# Binding a GntR-Family Regulator: One Helical Surface, Mutation by Mutation

The target is a GntR-family transcriptional regulator from Lachnospiraceae, possibly shown here as a single domain. GntR-family proteins are bacterial regulators that typically pair a DNA-binding domain with a second domain that senses small molecules.

Target sequence: MLEIAPRQNDQSLKQYVFATLSQNIVRLNLKPGEKLNEAEISELLGISRTPIREALLDLAEKKLVVIRPRSGTFVSFIDMDIVAQFLYLRTVVERDLSRMACDCLSPDDIDRLHENIAIQKYYYETSKPNKLLECDIRFHGEIYRICKKEFLSDVISNLSIHFDRIRYLSMTKREFILKISEHENYLHALENGDVQAAMAISDEHMAHTFEDYEWIKEAFPHYIGSSEG

The binder is a 90-residue minibinder.

Starting binder sequence: SLAELFGLEKSGKVDIDDDDVDDILDKVKGKMPPDVLARLEAILDEVKDGKLSYGQFVVAVVKLVDEVPGQVEDSTFQEVLEEVRKHIVR

The predicted pose of the binder on its target:
Amino acid sequence: MLEIAPRQNDQSLKQYVFATLSQNIVRLNLKPGEKLNEAEISELLGISRTPIREALLDLAEKKLVVIRPRSGTFVSFIDMDIVAQFLYLRTVVERDLSRMACDCLSPDDIDRLHENIAIQKYYYETSKPNKLLECDIRFHGEIYRICKKEFLSDVISNLSIHFDRIRYLSMTKREFILKISEHENYLHALENGDVQAAMAISDEHMAHTFEDYEWIKEAFPHYIGSSEG
Amino acid sequence: SLAELFGLEKSGKVDIDDDDVDDILDKVKGKMPPDVLARLEAILDEVKDGKLSYGQFVVAVVKLVDEVPGQVEDSTFQEVLEEVRKHIVR
């Protein structure tokens, strides 16, 4: 069943359909391998088929769906090779951002990061993994902004959409509280100006993230495959 | 314990007075329903009375917004946090 949010004031119909379908794919309401029915989506959203078809083309470009001639459109499987390359990218970049953040961090930045962690704890406690995912993305994105790397943050966010499904799954685990503790330890290192600790904690966090994703691969093997089909 | 991990951390004292509360409410008046605004005022009064740390304030406001889905825009929520954050005692 689709979760349907209100359309934002400045969204075109195509943008709205794209956002709605991508969120439902990320949250696994639309599961890997599932066939998407344009007519059903059109009826549920009250939107004609043209913007839906255009949104499906955009989703295929992002590797969230696969369009098979004469067979239809299907939600893509999670491609662990893509996930591994993305984690490599984040590991290298975010280690160095940790070094820079120690020099760039303001008292207001510290307060904003503490407040994000408090909100993460609330959504973890209330079992809202979709909201927790939003907080996690915002936490890491804030580090990029502190270092004045907003364009890079946007690039990485666009690359992450395929991988966000496995992030969402990791946030349904009770053990995710340990990741929130890692965010706290990281912030303490930044507050203390401890460059070596901040870099080391960043590395450890990514290593633990990779381990969680390997666990998810074993727990949900039916979601894993090639993003091409 | 898990209770300790989920407990509210002492994240700083907030020093606001009646004028600060009024200023904050005036900035977001018309951006949320009157009943939600009244609930926000109650939370701000607890901060003013020293009953909530900043971290506790953040959780209280998140809970309020979460209980009234679609009634408070994210930008308004962020504005409330920003205004109170200015008064954290370092």

The site is mostly helical and runs from the target's P107 to R138, with I177 alongside. It is mixed in character. D108, D111, E115 and E125 are acidic; R112, K121, K128 and R138 are basic; A118, I119, Y122 and Y123 offer greasy or aromatic surface.

In the starting model, the binder meets this surface mainly with helices 4 and 5. On helix 4, Y54 hydrogen-bonds to the target's E115, V58 and V62 cover I119, and D66 pairs with K128. Near the end of the chain, R85 and R90 face the target's acidic residues. Helix 1 adds F6, which rests against E125 and I177.

Structures and outcomes alike are computed here, not measured in a laboratory. Each mutant is compared with the working design, the best binder so far.

## 1. R85K with R90K

Problem. R85 lies on the binder's helix 5 and R90 in the loop that ends the chain. Both become lysine. How would you characterise the impact of R85K and R90K on the bound state?

Solution. The bound state is predicted to be strongly destabilised, so the working design is unchanged. Originally R85 forms salt bridges with the target's D108 and E115 and lies against D111 and R112, while R90 pairs with D111 and touches P107. The mutant has no reliable predicted placement, so its new contacts cannot be read. Lysine keeps the positive charge but lacks arginine's broad, flat head group, which may be what this acidic patch needs. The pair does not show which position matters more.

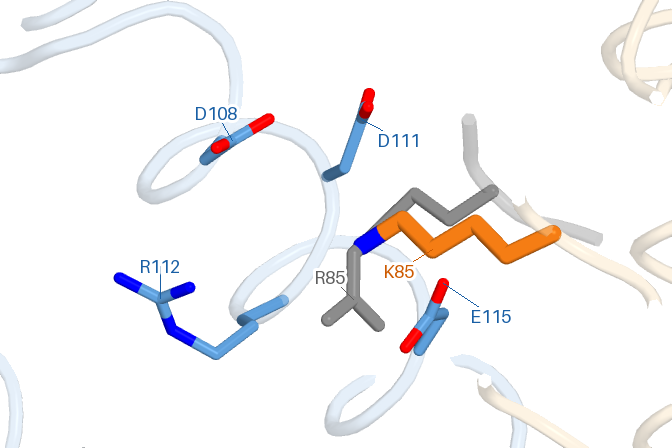
Close-up of R85K, with the old side chain in gray, the new one in orange and the target's D108, D111, R112 and E115 in blue. The close-ups each come from a single predicted structure, whose polar contacts are dashed; the discussion ignores those that don't recur across predictions.

## 2. E9P with I16L

Problem. E9 and I16 both sit in binder loops. If E9P and I16L were made, would you call the result a stronger or weaker binder?

Solution. Neither; predicted binding is comparable to before, and the working design stays. E9 starts in a salt bridge with the target's K121, with the like-charged E184 nearby. P9 loses both and makes only slight contact with H114. Position 16 has no steady contact before or after. The lost attraction and the removed repulsion may roughly cancel.

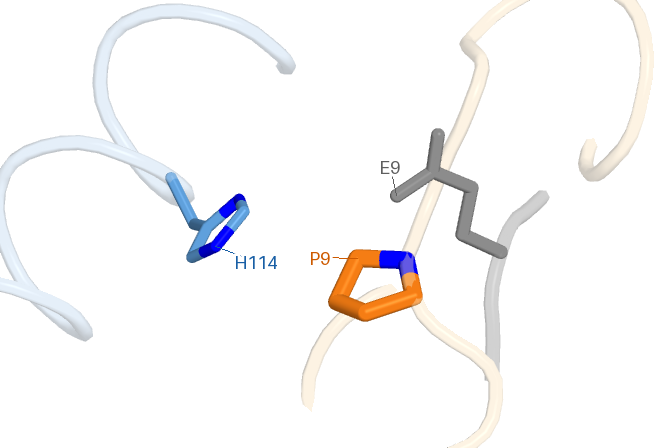
Close-up of E9P near the target's H114, with the old binder laid onto the new pose.

## 3. V62L

Problem. V62 is on the binder's helix 4, and leucine is slightly larger. What verdict would you give V62L for binding the target?

Solution. Unfavourable; predicted binding goes down, and the working design is kept. V62 packs against the target's I119 and Y122. L62 keeps both and adds Y123, yet the whole pose shifts. The binder's V58 loses its packing on E115, and R85 loses its salt bridge with D108. The extra bulk probably costs more in the surrounding contacts than it earns locally.

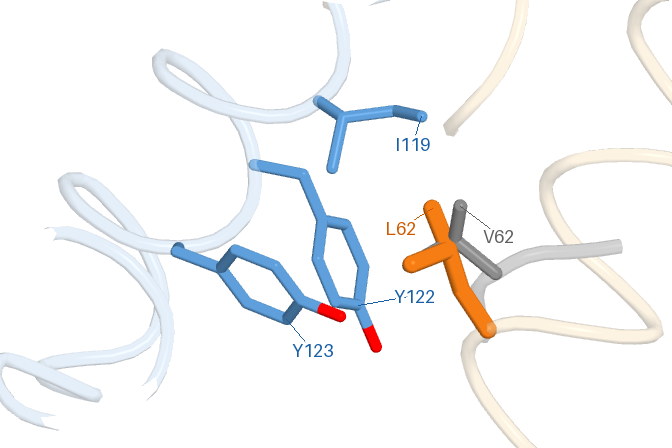
Close-up of V62L with the target's I119, Y122 and Y123.

## 4. V62A with L81K

Problem. Helix 4 position 62 now becomes smaller, while L81 on helix 5 gains a charge. Are V62A and L81K, taken together, deleterious to binding of the target?

Solution. Yes, deleterious by prediction, and the working design stands. A62 still touches the target's Y122 but loses I119. K81 keeps its packing on E115 and adds a salt bridge to it. Elsewhere, the binder's F77 also loses I119. The likeliest reading is that the new charge pair does not repay the lost greasy contact, though the two mutations are not separated.

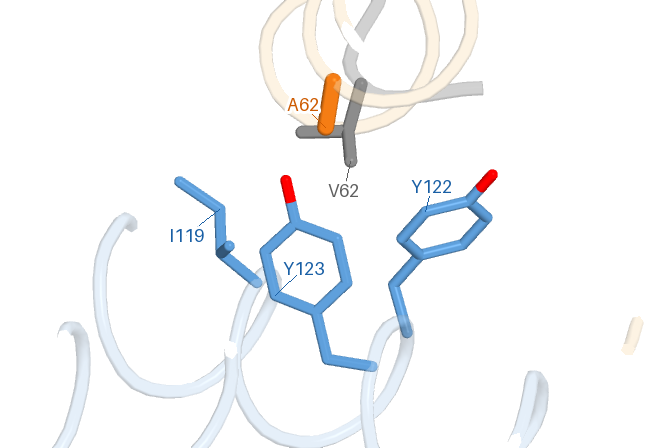
Close-up of V62A with the target's I119, Y122 and Y123.

## 5. E9L

Problem. The loop residue E9 is changed again, this time to leucine and on its own. How would you characterise the impact of E9L on the bound state?

Solution. The bound state is predicted to be destabilised, so E9 remains in the working design. Its salt bridge with the target's K121 disappears, and L9 packs on H114 instead. Losing the salt bridge cannot be the whole story, because E9P loses it too and holds level. The contacts do not explain why leucine fares worse than proline.

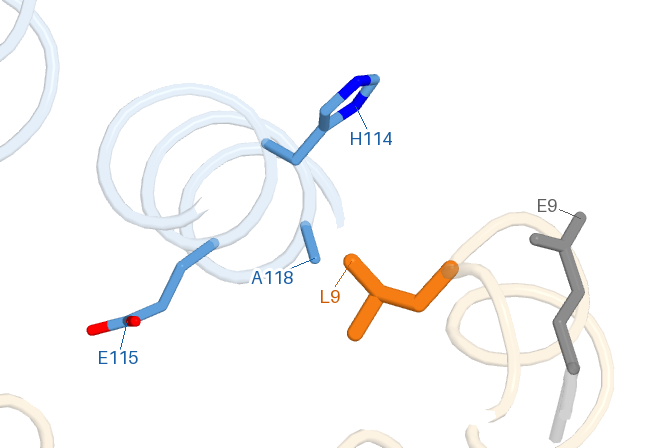
Close-up of E9L with the target's H114, E115 and A118, the old binder laid onto the new pose.

## 6. D22Q with F77S

Problem. D22 is on the binder's helix 2 and F77 on helix 5. One mutation removes a charge, the other an aromatic ring. If both were made, would you call the result a stronger or weaker binder?

Solution. Stronger, by prediction; this mutant becomes the working design. F77 gives up its packing on the target's I119, and S77 has no steady contact. Position 22 has none before or after. Meanwhile the binder's V59, on helix 4, now packs on A118 and Y122. Removing the bulky ring may let helix 4 settle better, but D22Q could also contribute.

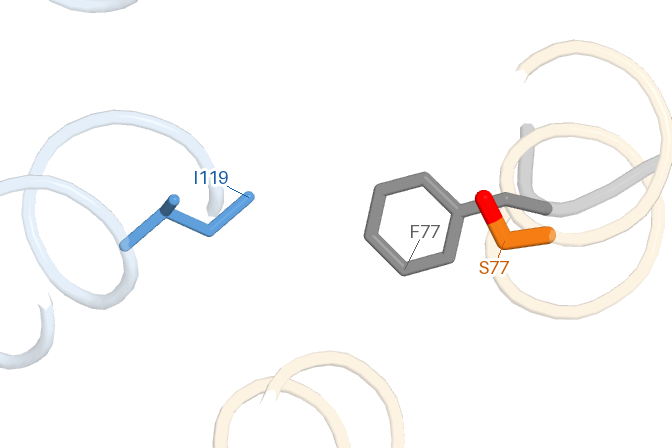
Close-up of F77S with the target's I119.

## 7. L2A with L8M

Problem. L2 is on the binder's helix 1, and L8 is in the loop after it. What verdict would you give L2A and L8M for binding the target?

Solution. Neutral; predicted binding is flat, and the working design is unchanged. L2 packs on the target's E125, which A2 scarcely reaches. L8 packs on A118, and M8 has no steady contact. V59 also loses A118. These greasy contacts at the rim seem to contribute little, at least as a pair.

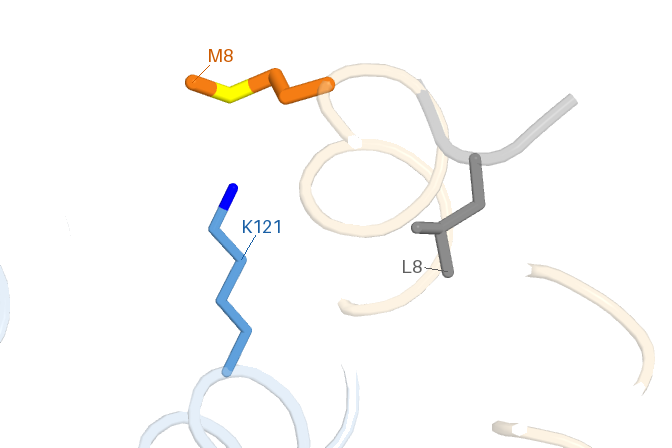
Close-up of L8M with the target's K121, the old binder laid onto the new pose.

## 8. R85V

Problem. R85 on helix 5 is replaced alone, by an uncharged, branched side chain. Is R85V deleterious to binding of the target?

Solution. Yes, severely so by prediction, and the working design keeps R85. The arginine's salt bridges with the target's D108 and E115 have no possible counterpart in valine, and the model finds no dependable placement for the mutant. Loss of the positive charge beside acidic residues is the plausible cause.

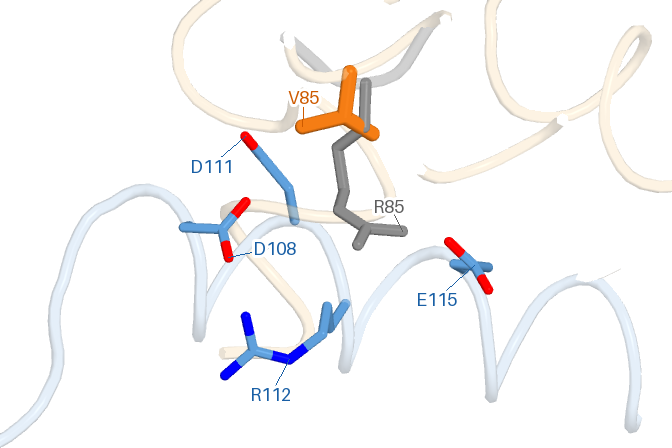
Close-up of R85V, laid onto the earlier design's pose, with the target's D108, D111, R112 and E115.

## 9. L8K with L81M

Problem. The loop residue L8 becomes charged, and L81 on helix 5 becomes a more flexible greasy residue. How would you characterise the impact of L8K and L81M on the bound state?

Solution. The bound state is predicted to be essentially unaltered, and the working design stays. K8 loses the packing that L8 had on the target's A118. M81 keeps E115 and adds I119, while V59 loses Y122. Small gains and losses may balance here, though the pair could also hide opposing effects.

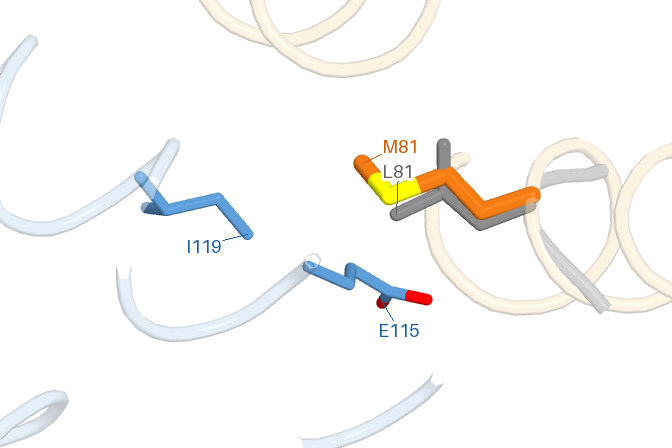
Close-up of L81M with the target's E115 and I119.

## 10. V58R with I88D

Problem. V58 is on the binder's helix 4 and I88 in the loop near the end of the chain. One gains a positive charge, the other a negative one. If both were made, would you call the result a stronger or weaker binder?

Solution. Much weaker, by prediction; the working design stands. R58 keeps V58's packing on the target's E115 and I119 and adds a salt bridge with E115. I88 had packed on D111, whereas D88 sits near both D108 and D111, all of them negative. The pose shifts, Y54 loses its hydrogen bond to E115, and V59 loses A118 and Y122. Repulsion around D88 is a reasonable suspect, but the share due to V58R is unknown.

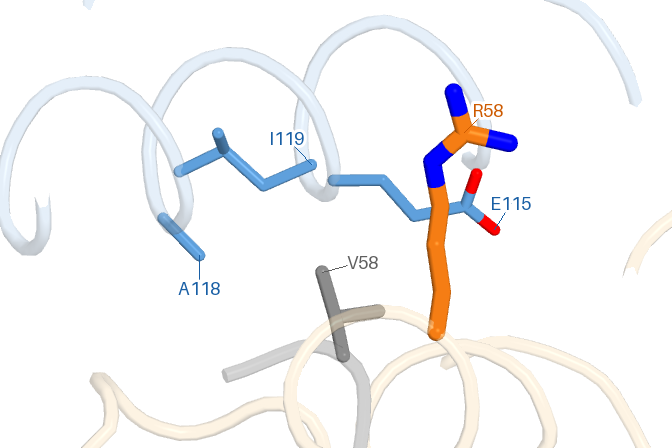
Close-up of V58R with the target's E115, A118 and I119.

## 11. Y54H

Problem. Y54, on the binder's helix 4, is replaced by histidine, a smaller aromatic ring. What verdict would you give Y54H for binding the target?

Solution. Favourable; predicted binding goes up by a large margin, and Y54H joins the working design. Y54 hydrogen-bonds to the target's E115. H54 keeps that bond and also packs on E115, while the binder's L5 gains contact with E125. A compact polar ring may suit E115 better, but these modest changes do not fully account for so large a gain.

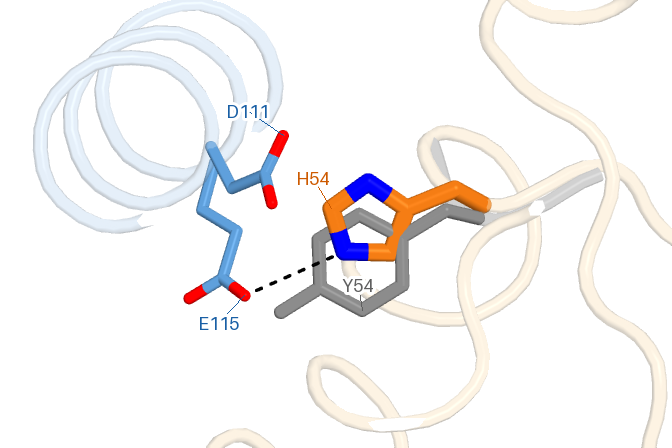
Close-up of Y54H with the target's D111 and E115.

## 12. L5Q with V62A

Problem. L5 on helix 1 becomes polar, and V62 on helix 4 is again trimmed to alanine. Are L5Q and V62A, taken together, deleterious to binding of the target?

Solution. Yes, strongly deleterious by prediction, and the working design is unchanged. L5 packs on the target's E125, and Q5 has no steady contact. V62 now touches I119, Y122 and Y123; A62 loses Y123. Less greasy surface at both positions is the probable problem, with the blame undivided.

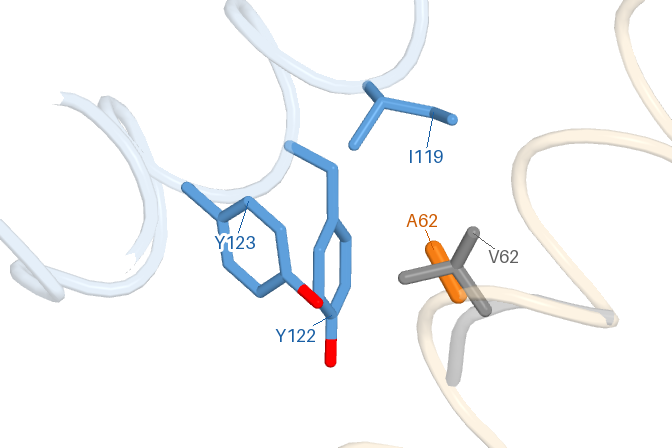
Close-up of V62A, made alongside L5Q, with the target's I119, Y122 and Y123.

## 13. L2A with V62A

Problem. The same helix 4 trim is now paired with L2A on helix 1. How would you characterise the impact of L2A and V62A on the bound state?

Solution. The bound state is predicted to be destabilised, so the working design stays. A62 keeps the target's I119 but loses Y122 and Y123. Position 2 has no steady contact before or after. The backbone of the binder's F6 loses a hydrogen bond to K121, while D74 gains a salt bridge with R138. Alanine probably covers too little of the greasy patch, though L2A may add to the harm.

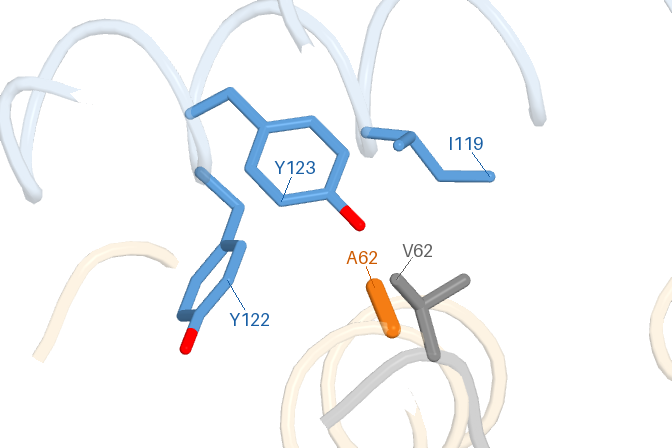
Close-up of V62A, made alongside L2A, with the target's I119, Y122 and Y123.

## 14. R85H

Problem. R85 on helix 5 becomes histidine, a shorter side chain that is often uncharged. If R85H were made, would you call the result a stronger or weaker binder?

Solution. Much weaker, by prediction; R85 is retained in the working design. H85 keeps a hydrogen bond to the target's E115 and packing on R112, but loses both salt bridges, to D108 and E115, and the contact with D111. Histidine appears to lack the reach and the dependable charge this patch calls for.

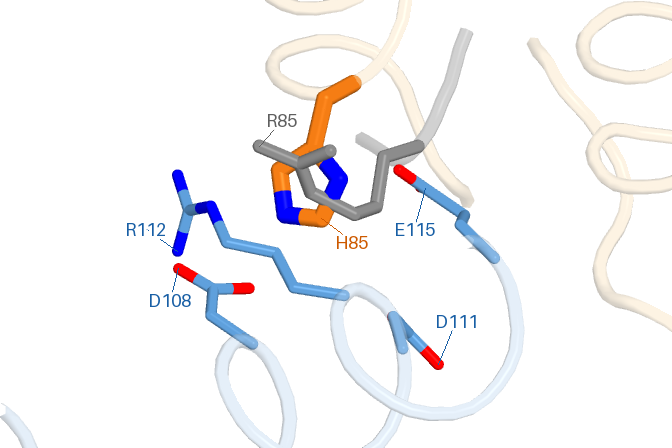
Close-up of R85H with the target's D108, D111, R112 and E115.

## 15. D23R with G55L

Problem. D23 is on the binder's helix 2, and G55 is on helix 4, beside H54. What verdict would you give D23R and G55L for binding the target?

Solution. Favourable; predicted binding goes up, and both mutations enter the working design. G55 scarcely meets the target's A118, whereas L55 packs on H114, E115 and A118. Position 23 has no steady contact either way. D74 gains a salt bridge with R138, while L5 and L8 lose their packing. The new greasy side chain likely helps, but D23R cannot be ruled out as a contributor.

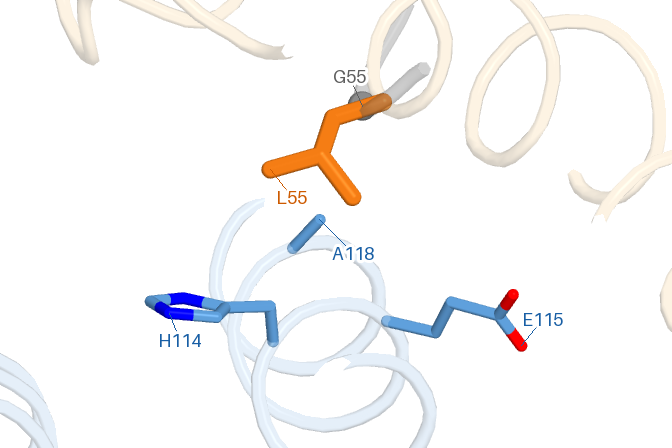
Close-up of G55L with the target's H114, E115 and A118.

## 16. L55W with D74E

Problem. L55 on helix 4 becomes the much larger tryptophan, and D74 on helix 5 becomes glutamate, one carbon longer. Are L55W and D74E, taken together, deleterious to binding of the target?

Solution. Yes, strongly deleterious by prediction, and the working design remains as it was. W55 still packs on the target's H114 and A118 but loses E115. E74 keeps the salt bridge with R138. Tryptophan's bulk may be too much here, though the pairing leaves that unproven.

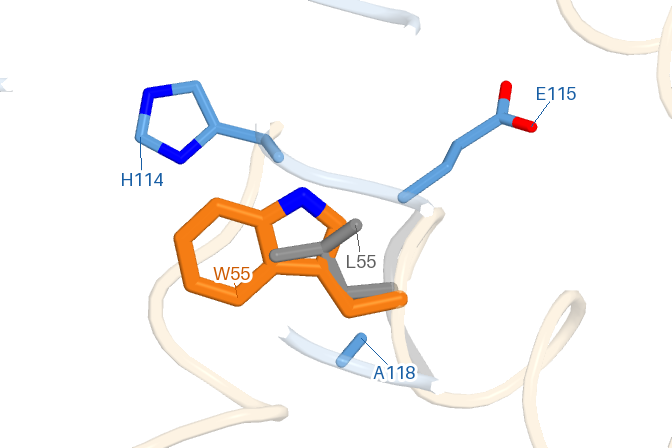
Close-up of L55W with the target's H114, E115 and A118.

## The final design

The best design overall is the working design from mutant 15. It carries D22Q, D23R, Y54H, G55L and F77S, and is predicted to bind far better than the starting binder, in a confidently modelled pose.

Final binder sequence: SLAELFGLEKSGKVDIDDDDVQRILDKVKGKMPPDVLARLEAILDEVKDGKLSHLQFVVAVVKLVDEVPGQVEDSTSQEVLEEVRKHIVR

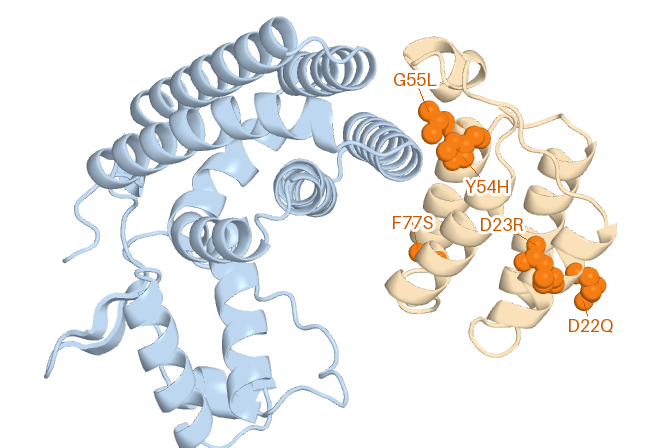
The whole final complex, with the target in pale blue, the binder in pale orange and the side chains that differ from the start as orange spheres.

## What this target wants from a binder

The predictions favor arginine at position 85, facing the target's D108, D111 and E115. Valine and histidine each fail badly there alone, and lysine fails badly alongside R90K. Positive charge helps, but charge alone does not appear to be enough.

Along helix 4, they favor a medium-sized greasy residue at 62, against the target's I119, Y122 and Y123. Leucine alone is worse than valine, and alanine is worse in every pairing tried. Histidine at 54 is the clearest single gain, meeting E115. Leucine at 55 looks useful against H114, E115 and A118, and tryptophan looks too large, but both were tested with partners.

Other positions appear more forgiving. Position 9 tolerates proline (made with I16L) but not leucine, and changes at 2 and 8 can be neutral. Serine at 77 is acceptable alongside D22Q, so not every greasy contact is worth keeping.

The main thing to avoid is negative charge near D108 and D111, as I88D suggests, though V58R shares that result. A new salt bridge is no guarantee either: L81K and V58R each form one with E115, yet both belong to mutants predicted to bind worse.